A Nanobody on a Cysteine-Bearing Helix: What Each Replacement Teaches

What can a binder do with a cysteine on the face of a helix, with greasy side chains for neighbors and charged ones not far off? That is the situation on coiled-coil domain-containing protein 167, isoform X3, from Neognathae. The binder is a nanobody, a single antibody domain that reaches its target mainly through three loops, CDR1, CDR2 and CDR3. Every structure and every outcome here is computed, and none has been measured.

The target sequence: MGRRREGLSVAREIDGLEEKLAHCRQSLEEVDLKLRGEKLSPEGRKSLERERNLLMTKADSYGMLLACLQAPVDQCVNSLTAL
The starting nanobody: QVQLVESGGGSVQAGGSLRLSCAASGNSFSIYYMGWFRQAPGKEREGVAALNTVSGLTYYADSVKGRFTVSLDNAKNTVYLQMNSLKPEDTALYYCAALALDLDDDDDGEIVRMYWGQGTQVTVSA

In silico complex, binder last:
């Protein structure tokens, strides 16, 4: 088990999560643009608001994982007790 | 959704050993941290031992360092806690916990959640 292989595994996971977070933030921008649209039914607005809430939760999840993967283990474990 | 099943708890005299196991099962999930927490009556839940499944780095509470060892079998999604030189102070309900990204089929998809087992009792008598 080489130091180089372990570093690549962690770096690869971080890169993947950062890509997911960036995509999630782009999708949030698109939803926000649609919510400003002039022809939005009450049902359409509710659907977009649900989608926005889901995307915000996903972004929070990716952010939390990124913080935990980059923080000292004791900090992450202490944060987990609060959940 | 992830399910955690603990085993290996029981009663032992001071100085003895126990080995706890916690198997994670379910559909489409990625586990990032896995470990053990404990709670004695009248006390707050505390982290005992945990590992980052990506880096392999481990955590131990000061009270258990040198006596407890956490390990992971990736093929089985199972974490173990080897508890040696047990003391009456180690008496508690021990919980397995996992921080996992749930990749299930619904629209809620990839959100991180903390999963907990039901707990297994460890009793150490003087």
């Amino acid at each position: 088990m080489g130091r180089r292989r372990e570093g690549l595994s962690v770096a690869r996971e971080i890169d993947g999560l950062e890509e997911k977070l960036a995509h999630c933030r782009q999708s949030l921008e698109e939803v926000d643009l649609k919510l400003r649209g002039e022809k939005l039914s009450p049902e359409g607005r509710k659907s977009l608001e649900r989608e926005r809430n889901l995307l915000m939760t996903k972004a929070d999840s990716y952010g939390m994982l990124l913080a935990c993967l980059q923080a000292p283990v004791d900090q992450c474990v202490n944060s987990l007790t609060a959940l | 959704q992830v399910q955690l099943v603990e085993s290996g708890g029981g009663s032992v005299q001071a100085g003895g050993s126990l080995r706890l196991s916690c198997a994670a099962s379910g559909n489409s999930f990625s586990i990032y941290y896995m470990g053990w927490f404990r709670q004695a009556p009248g006390k707050e839940r505390e982290g005992v031992a945990a590992l980052n499944t990506v880096s392999g780095l481990t955590y131990y509470a000061d009270s258990v360092k040198g006596r407890f060892t956490v390990s992971l079998d990736n093929a089985k999604n199972t974490v173990y806690l080897q508890m040696n030189s047990l003391k009456p102070e180690d008496t508690a309900l021990y919980y397995c916990a996992a921080l996992a990204l749930d990749l299930d089929d619904d629209d809620d998809g990839e959100i991180v959640r903390m999963y907990w087992g039901q707990g297994t009792q460890v009793t150490v008598s003087a």

Residues are numbered in order along each chain, not by an antibody scheme. The cysteine is the target's C68. In the starting model the binder's Y33, in CDR1, hydrogen-bonds to its backbone and rests against it. Around it lie the target's L65, L69, V73, V77 and L80, a greasy strip met by binder residues from all three loops. Charge sits farther out: the target's E13 hydrogen-bonds with the binder's Y32, and its K20 forms a salt bridge with the binder's E110.

What happens when four residues change together: N52R, S55E and T58S in CDR2, and I111V in CDR3? This design is predicted to bind more tightly than the starting one, and it becomes the parent sequence. N52 only grazes the target's C68 and L69, while R52 hydrogen-bonds to the backbone of C68, L69 and A71. E55 reaches the target's E6 as well as V10. S58 and V111 keep much the same contacts as before. The new hydrogen bonds may help, but the four replacements arrive together, so none can claim the credit.

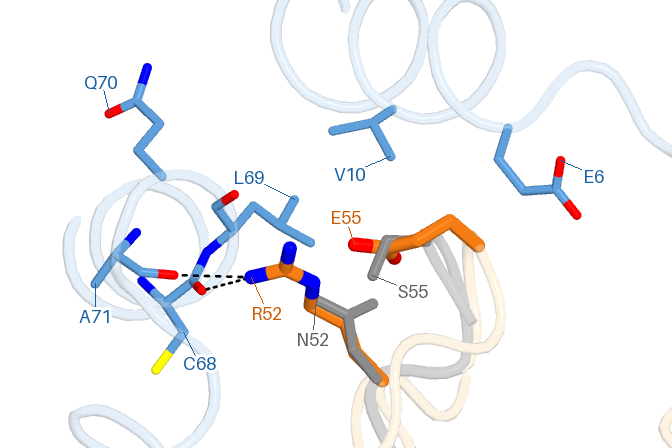
N52R and S55E near the target's E6, V10, C68, L69, Q70 and A71, with old side chains gray, new ones orange and target residues blue. These views use one predicted model apiece and draw its polar contacts as dashes; some don't hold up in repeat predictions, and the text doesn't count them.

Now consider G109, in CDR3, which has no lasting contact with the target. What does G109->I do? The replacement is predicted to be neutral, and the parent sequence stays. I109 does find a greasy neighbor, the target's L54, but this touch at the edge of the site seems to add little.

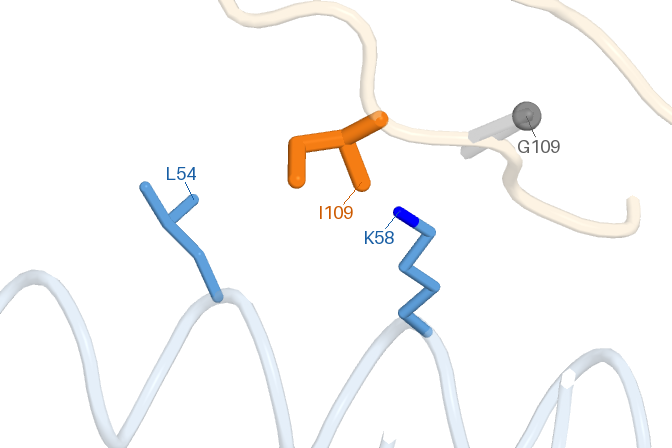
G109I near the target's L54 and K58, with the old binder laid onto the new pose.

Back in CDR2, E55 lies against the target's E6 and V10. What if it becomes leucine, E55->L? The predicted effect is strongly negative, and the parent sequence is kept. The model no longer places this region with any certainty, so the contacts of L55 cannot be read. One inference is that a greasy side chain is a poor match for a spot beside the charged E6.

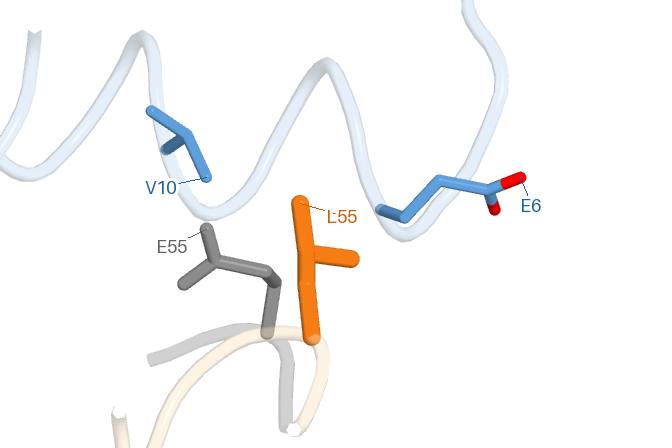
E55L near the target's E6 and V10.

S30, in CDR1, makes no lasting contact, though the target's acidic E13 is within reach of a longer side chain. What does S30->R bring? It is predicted to improve binding, and R30 joins the parent sequence. The new arginine forms a salt bridge with E13, and the pairing of opposite charges is the likely reason for the gain.

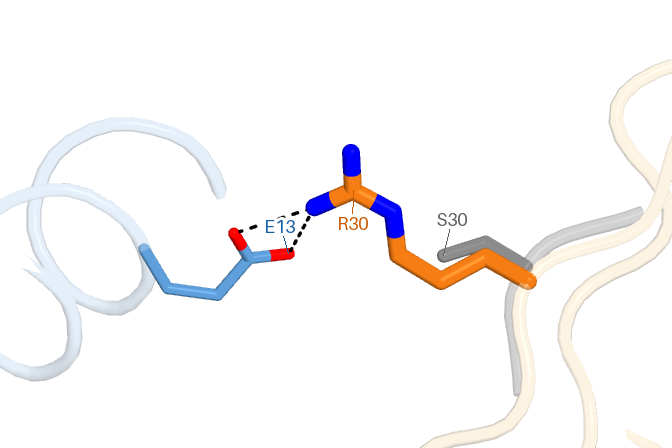
S30R near the target's E13.

What about L99, the CDR3 leucine that sits against the target's L80? The replacement is L99->Y, and it is predicted to stabilize the complex, so Y99 is carried forward. The tyrosine touches L65, L80 and L83. Elsewhere the binder's R45 and W116 gain hydrogen bonds to the backbone of T81 and L83, while Y33 loses its packing against C68. A larger aromatic side chain probably covers this greasy patch better.

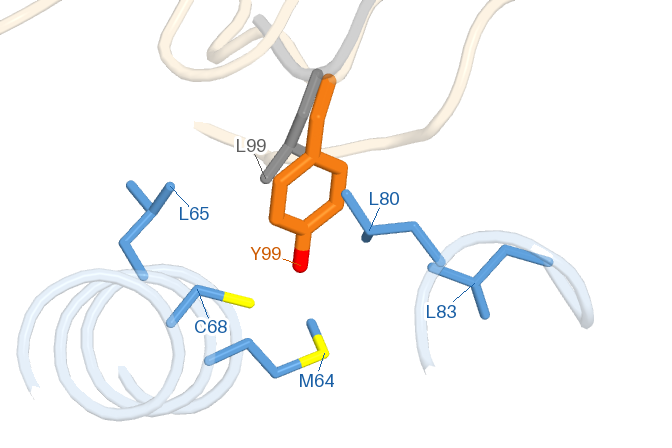
L99Y near the target's M64, L65, C68, L80 and L83.

Position 55 returns, this time with its charge reversed: E55->K. Does a positive charge suit a place near the target's E6? This design is predicted to bind more weakly, and E55 stays. K55 makes only slight contact with E6 and V10, Y32 loses its packing against E13, and R52 loses a hydrogen bond to the backbone of A71. Opposite charges might have been expected to help; the looser contacts fit the result but do not fully explain it.

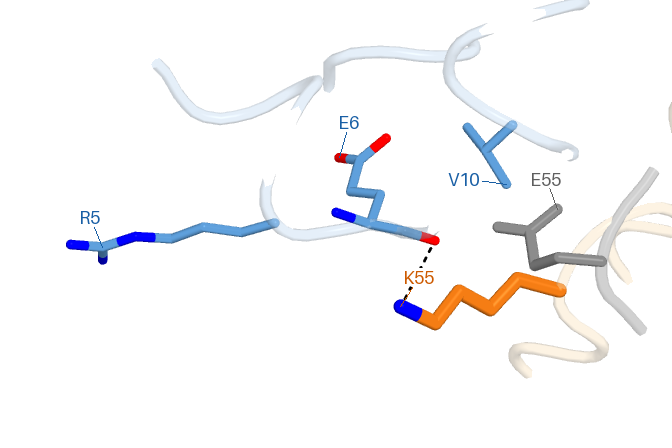
E55K near the target's R5, E6 and V10.

A50, at the start of CDR2, only brushes the target's V77. What does the stiffer A50->P change? It is predicted to be neutral, so the parent sequence stands. P50 settles against V77, but Y33 and F37 both let go of that same residue, and the exchange seems to balance out.

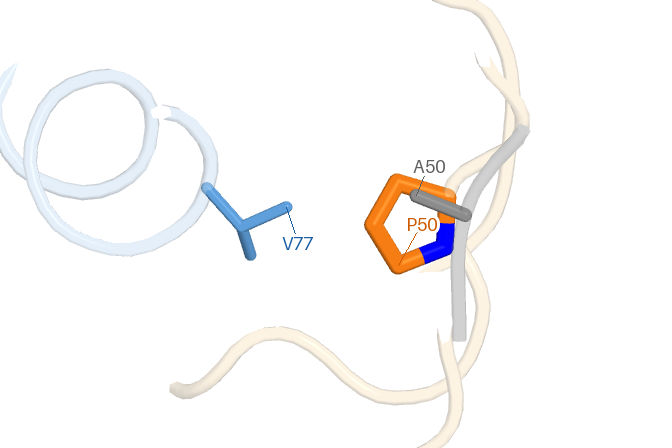
A50P near the target's V77.

The parent sequence now carries R30 and Y99. Does E55->L fare differently in this new setting? No: it is again predicted to impair binding severely, and E55 remains. This time L55 can be seen, resting on the target's E6 and V10, so contact alone does not rescue it. Meanwhile R45 loses its packing against T81, and V54 its packing against E13. The earlier inference still fits: a greasy side chain sits badly beside a charged one.

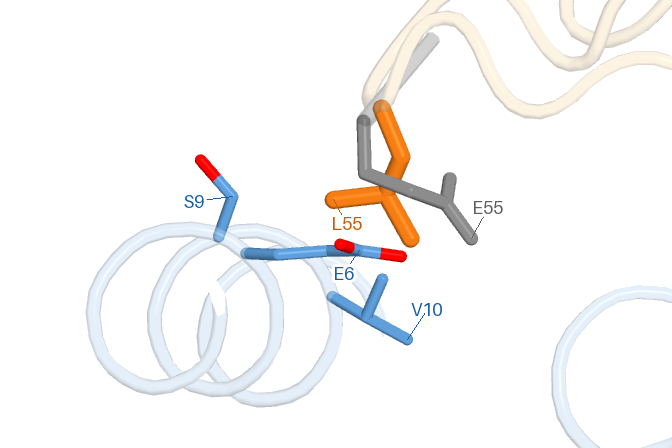
E55L, in the later parent sequence, near the target's E6, S9 and V10.

Next comes Y32, the CDR1 tyrosine that hydrogen-bonds with the target's E13 and leans on E13, L65 and L69. What is left after Y32->S? The replacement is predicted to be highly deleterious, and Y32 is retained. The model gives no trustworthy placement for S32. Serine keeps a hydroxyl but has no ring to cover L65 and L69, which may be the main loss.

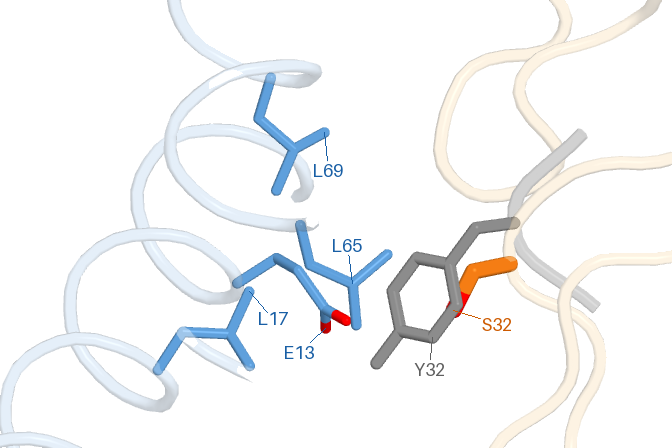
Y32S near the target's E13, L17, L65 and L69.

In CDR3, D108 only skims the target's L54 and K58. Does D108->G matter? The predicted effect is neutral, and the parent sequence keeps D108. G108 makes no lasting contact, and Y33 regains its packing against C68. So little rests on D108 in this pose that removing its side chain probably costs little.

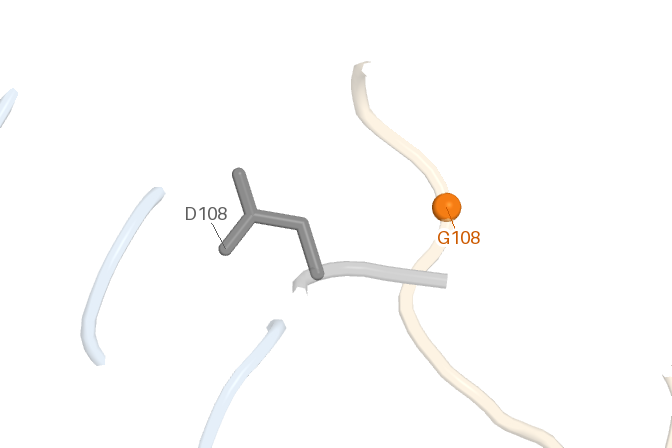
D108G with the old binder laid onto the new pose, where no target residue is close enough to be drawn.

What if position 55 gets something small and polar, E55->S? The design is predicted to bind about as well as its parent sequence, which stays in place. S55 hydrogen-bonds with the target's E6 and rests against it, giving up V10. R52 loses its hydrogen bond to the backbone of L69, while Y33 picks up C68 and L69. A polar side chain beside E6 appears acceptable even without a charge.

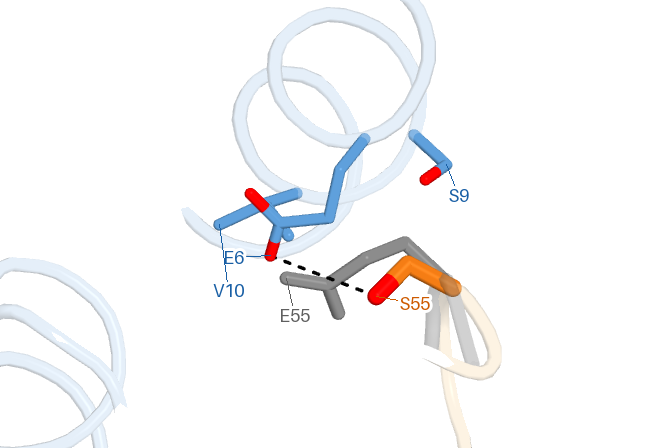
E55S near the target's E6, S9 and V10.

Now four replacements at once: L57K and Y59K in CDR2, L101Y and V111F in CDR3. How does the greasy strip receive them? Together they are predicted to destabilize the complex severely, and none is kept. In the parent sequence L57 sits on the target's V73, Y59 on V73, D74 and V77, L101 on L65, and V111 on T57. None of the four new side chains has a dependable placement. Two lysines facing valines are a plausible cause, but the group cannot be untangled.

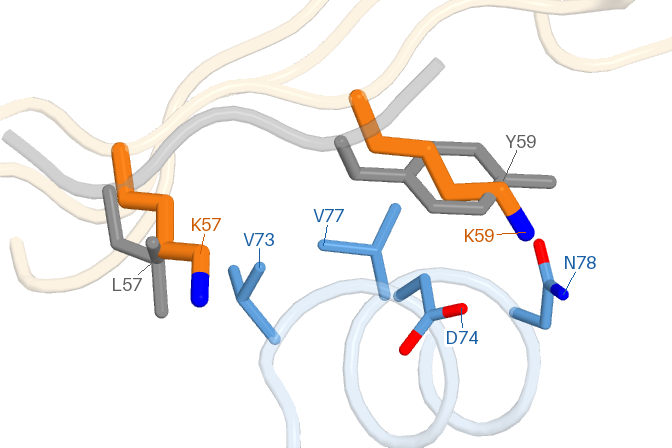
Y59K and L57K near the target's V73, D74, V77 and N78.

Y32 comes up once more, now as Y32->P. Does a stiff, ringed but non-aromatic residue serve where serine did not? It is also predicted to bind much more weakly, and Y32 stays. P32 has no reliable placement either. Proline offers neither the hydroxyl nor the broad aromatic face that tyrosine brings to E13, L65 and L69.

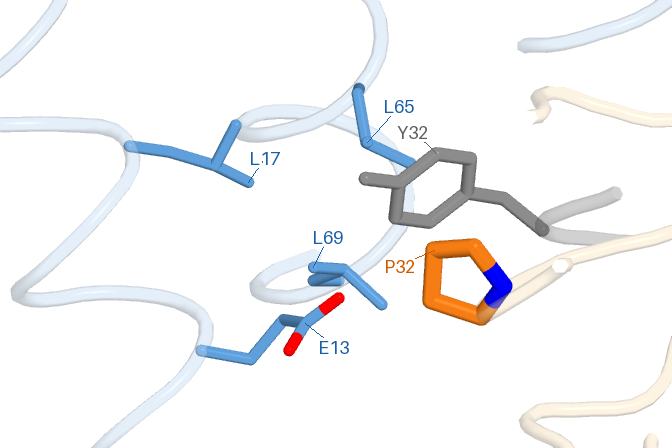
Y32P near the target's E13, L17, L65 and L69.

And the residue that greets the cysteine? What does Y33->R do? It is predicted to impair binding severely, and the parent sequence keeps Y33. The binder shifts on the target. R33 hydrogen-bonds to the backbone of C76 and rests on it, but the hydrogen bond to the backbone of C68 is gone, as is the packing on V77 and L80. A charged side chain is probably a poor substitute for an aromatic one among these greasy neighbors.

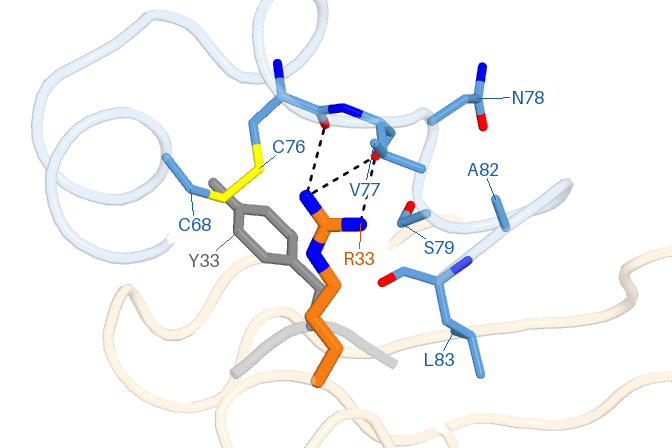
Y33R near the target's C68, C76, V77, N78, S79, A82 and L83.

V112, in CDR3, makes a hydrogen bond from its own backbone to the target's S61 and rests on S61, M64 and L65. Is there room for V112->F? The replacement is predicted to be strongly deleterious, and V112 remains. F112 keeps every one of those contacts, but R45 loses its hydrogen bond and its packing at T81. The larger ring may be too bulky here, though the contacts do not prove it.

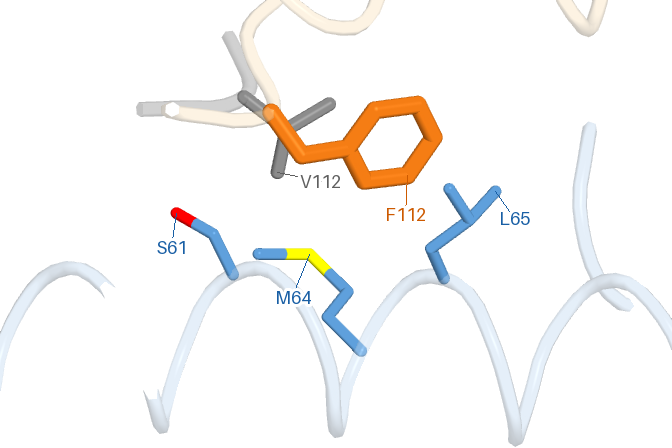
V112F near the target's S61, M64 and L65.

V54, in CDR2, touches the target's S9, V10 and E13. What follows from V54->P? The predicted effect is neutral, and the parent sequence is unchanged. P54 stays on V10 and E13 and gains a hydrogen bond from its backbone to S9, while R52 loses one to the backbone of A71. Gains and losses look roughly even.

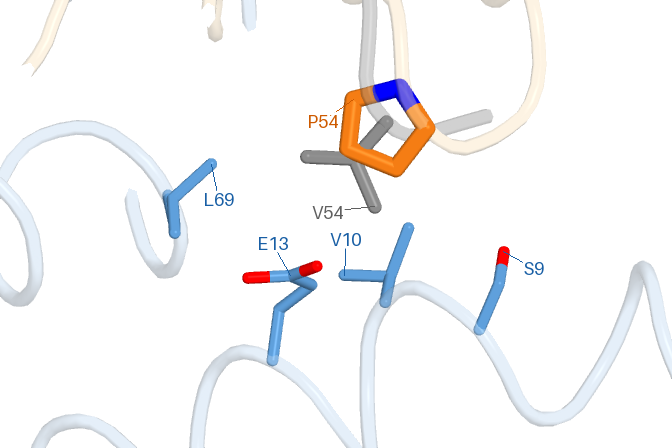
V54P near the target's S9, V10, E13 and L69.

Y99 lies against the target's L65, L80 and L83. What if it shrinks to serine, Y99->S? This design is predicted to bind far more weakly, and Y99 stays. S99 has no dependable placement. A small polar side chain cannot cover a greasy patch as tyrosine does, which is the likely reason.

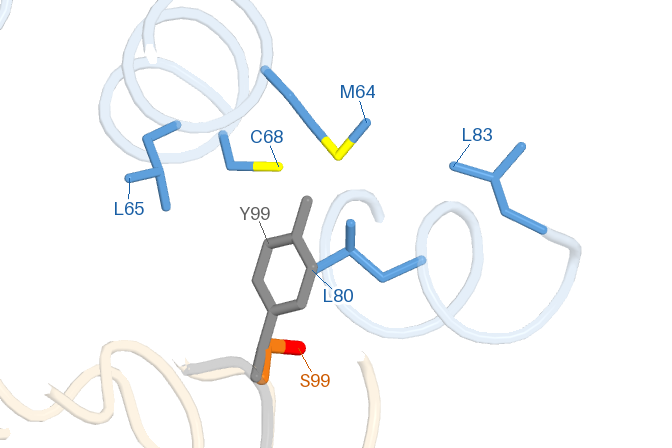
Y99S near the target's M64, L65, C68, L80 and L83.

Finally, E110 in CDR3 hydrogen-bonds with the target's Y62 and rests on K58. What does E110->I cost or gain? It is predicted to be beneficial, and I110 is carried forward. Its own contacts do not explain this, since I110 only grazes T57, K58 and S61. Elsewhere, D108 now forms a salt bridge with K20 and Y33 touches C68 again, while R52 loses a hydrogen bond to the backbone of A71. The new salt bridge may contribute.

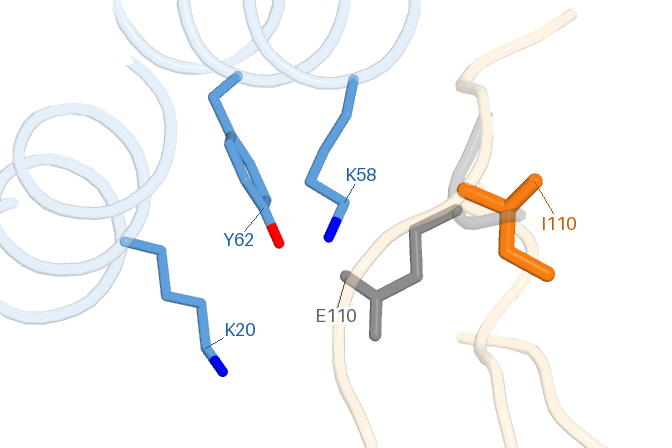
E110I near the target's K20, K58 and Y62.

That last design is the best overall, and it is predicted to bind far more tightly than the starting nanobody. It carries S30R, N52R, S55E, T58S, L99Y, E110I and I111V.

The final nanobody: QVQLVESGGGSVQAGGSLRLSCAASGNSFRIYYMGWFRQAPGKEREGVAALRTVEGLSYYADSVKGRFTVSLDNAKNTVYLQMNSLKPEDTALYYCAAYALDLDDDDDGIVVRMYWGQGTQVTVSA

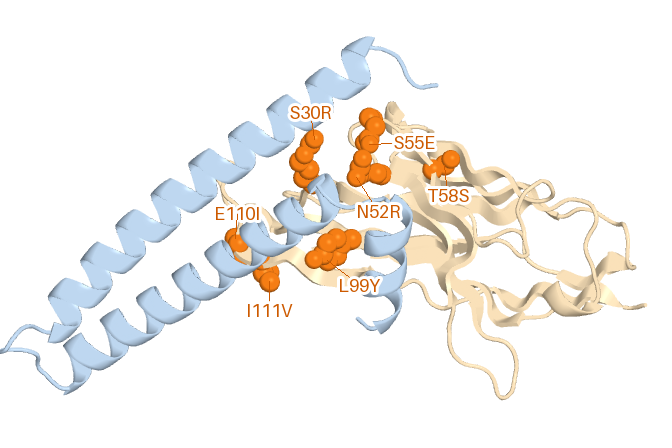
The whole final complex, with the target pale blue, the binder pale orange and the side chains that differ from the start shown as orange spheres.

So what does this target want from a binder? The predictions favor tyrosines at the center. Y32 serves E13, L65 and L69, and neither serine nor proline replaces it. Y33 serves C68 and its greasy neighbors, and arginine does not. At position 99 tyrosine is favored over leucine, and serine is to be avoided. At 112 the modest valine is favored over phenylalanine.

Around that center, the predictions favor charge where it finds a partner, as R30 does with E13. Position 55, beside E6, accepts glutamate or serine but not leucine, and lysine is disfavored too. R52 looks useful for its hydrogen bonds to the target's backbone, though it was never tested apart from its companions. Greasy or aromatic residues at 57, 59 and 101 seem worth keeping, with the same caution, because their replacements came as a group. Isoleucine is favored over glutamate at 110, for reasons that remain unclear.

Some positions are forgiving: proline at 50 or 54 and isoleucine at 109 change little. Glycine at 108 also looked harmless, but that was before D108 paired with K20, so it deserves a fresh test. Above all, the predictions advise against putting small polar or charged side chains where an aromatic ring covers the greasy strip, and against assuming that more bulk or more contact always means a better fit.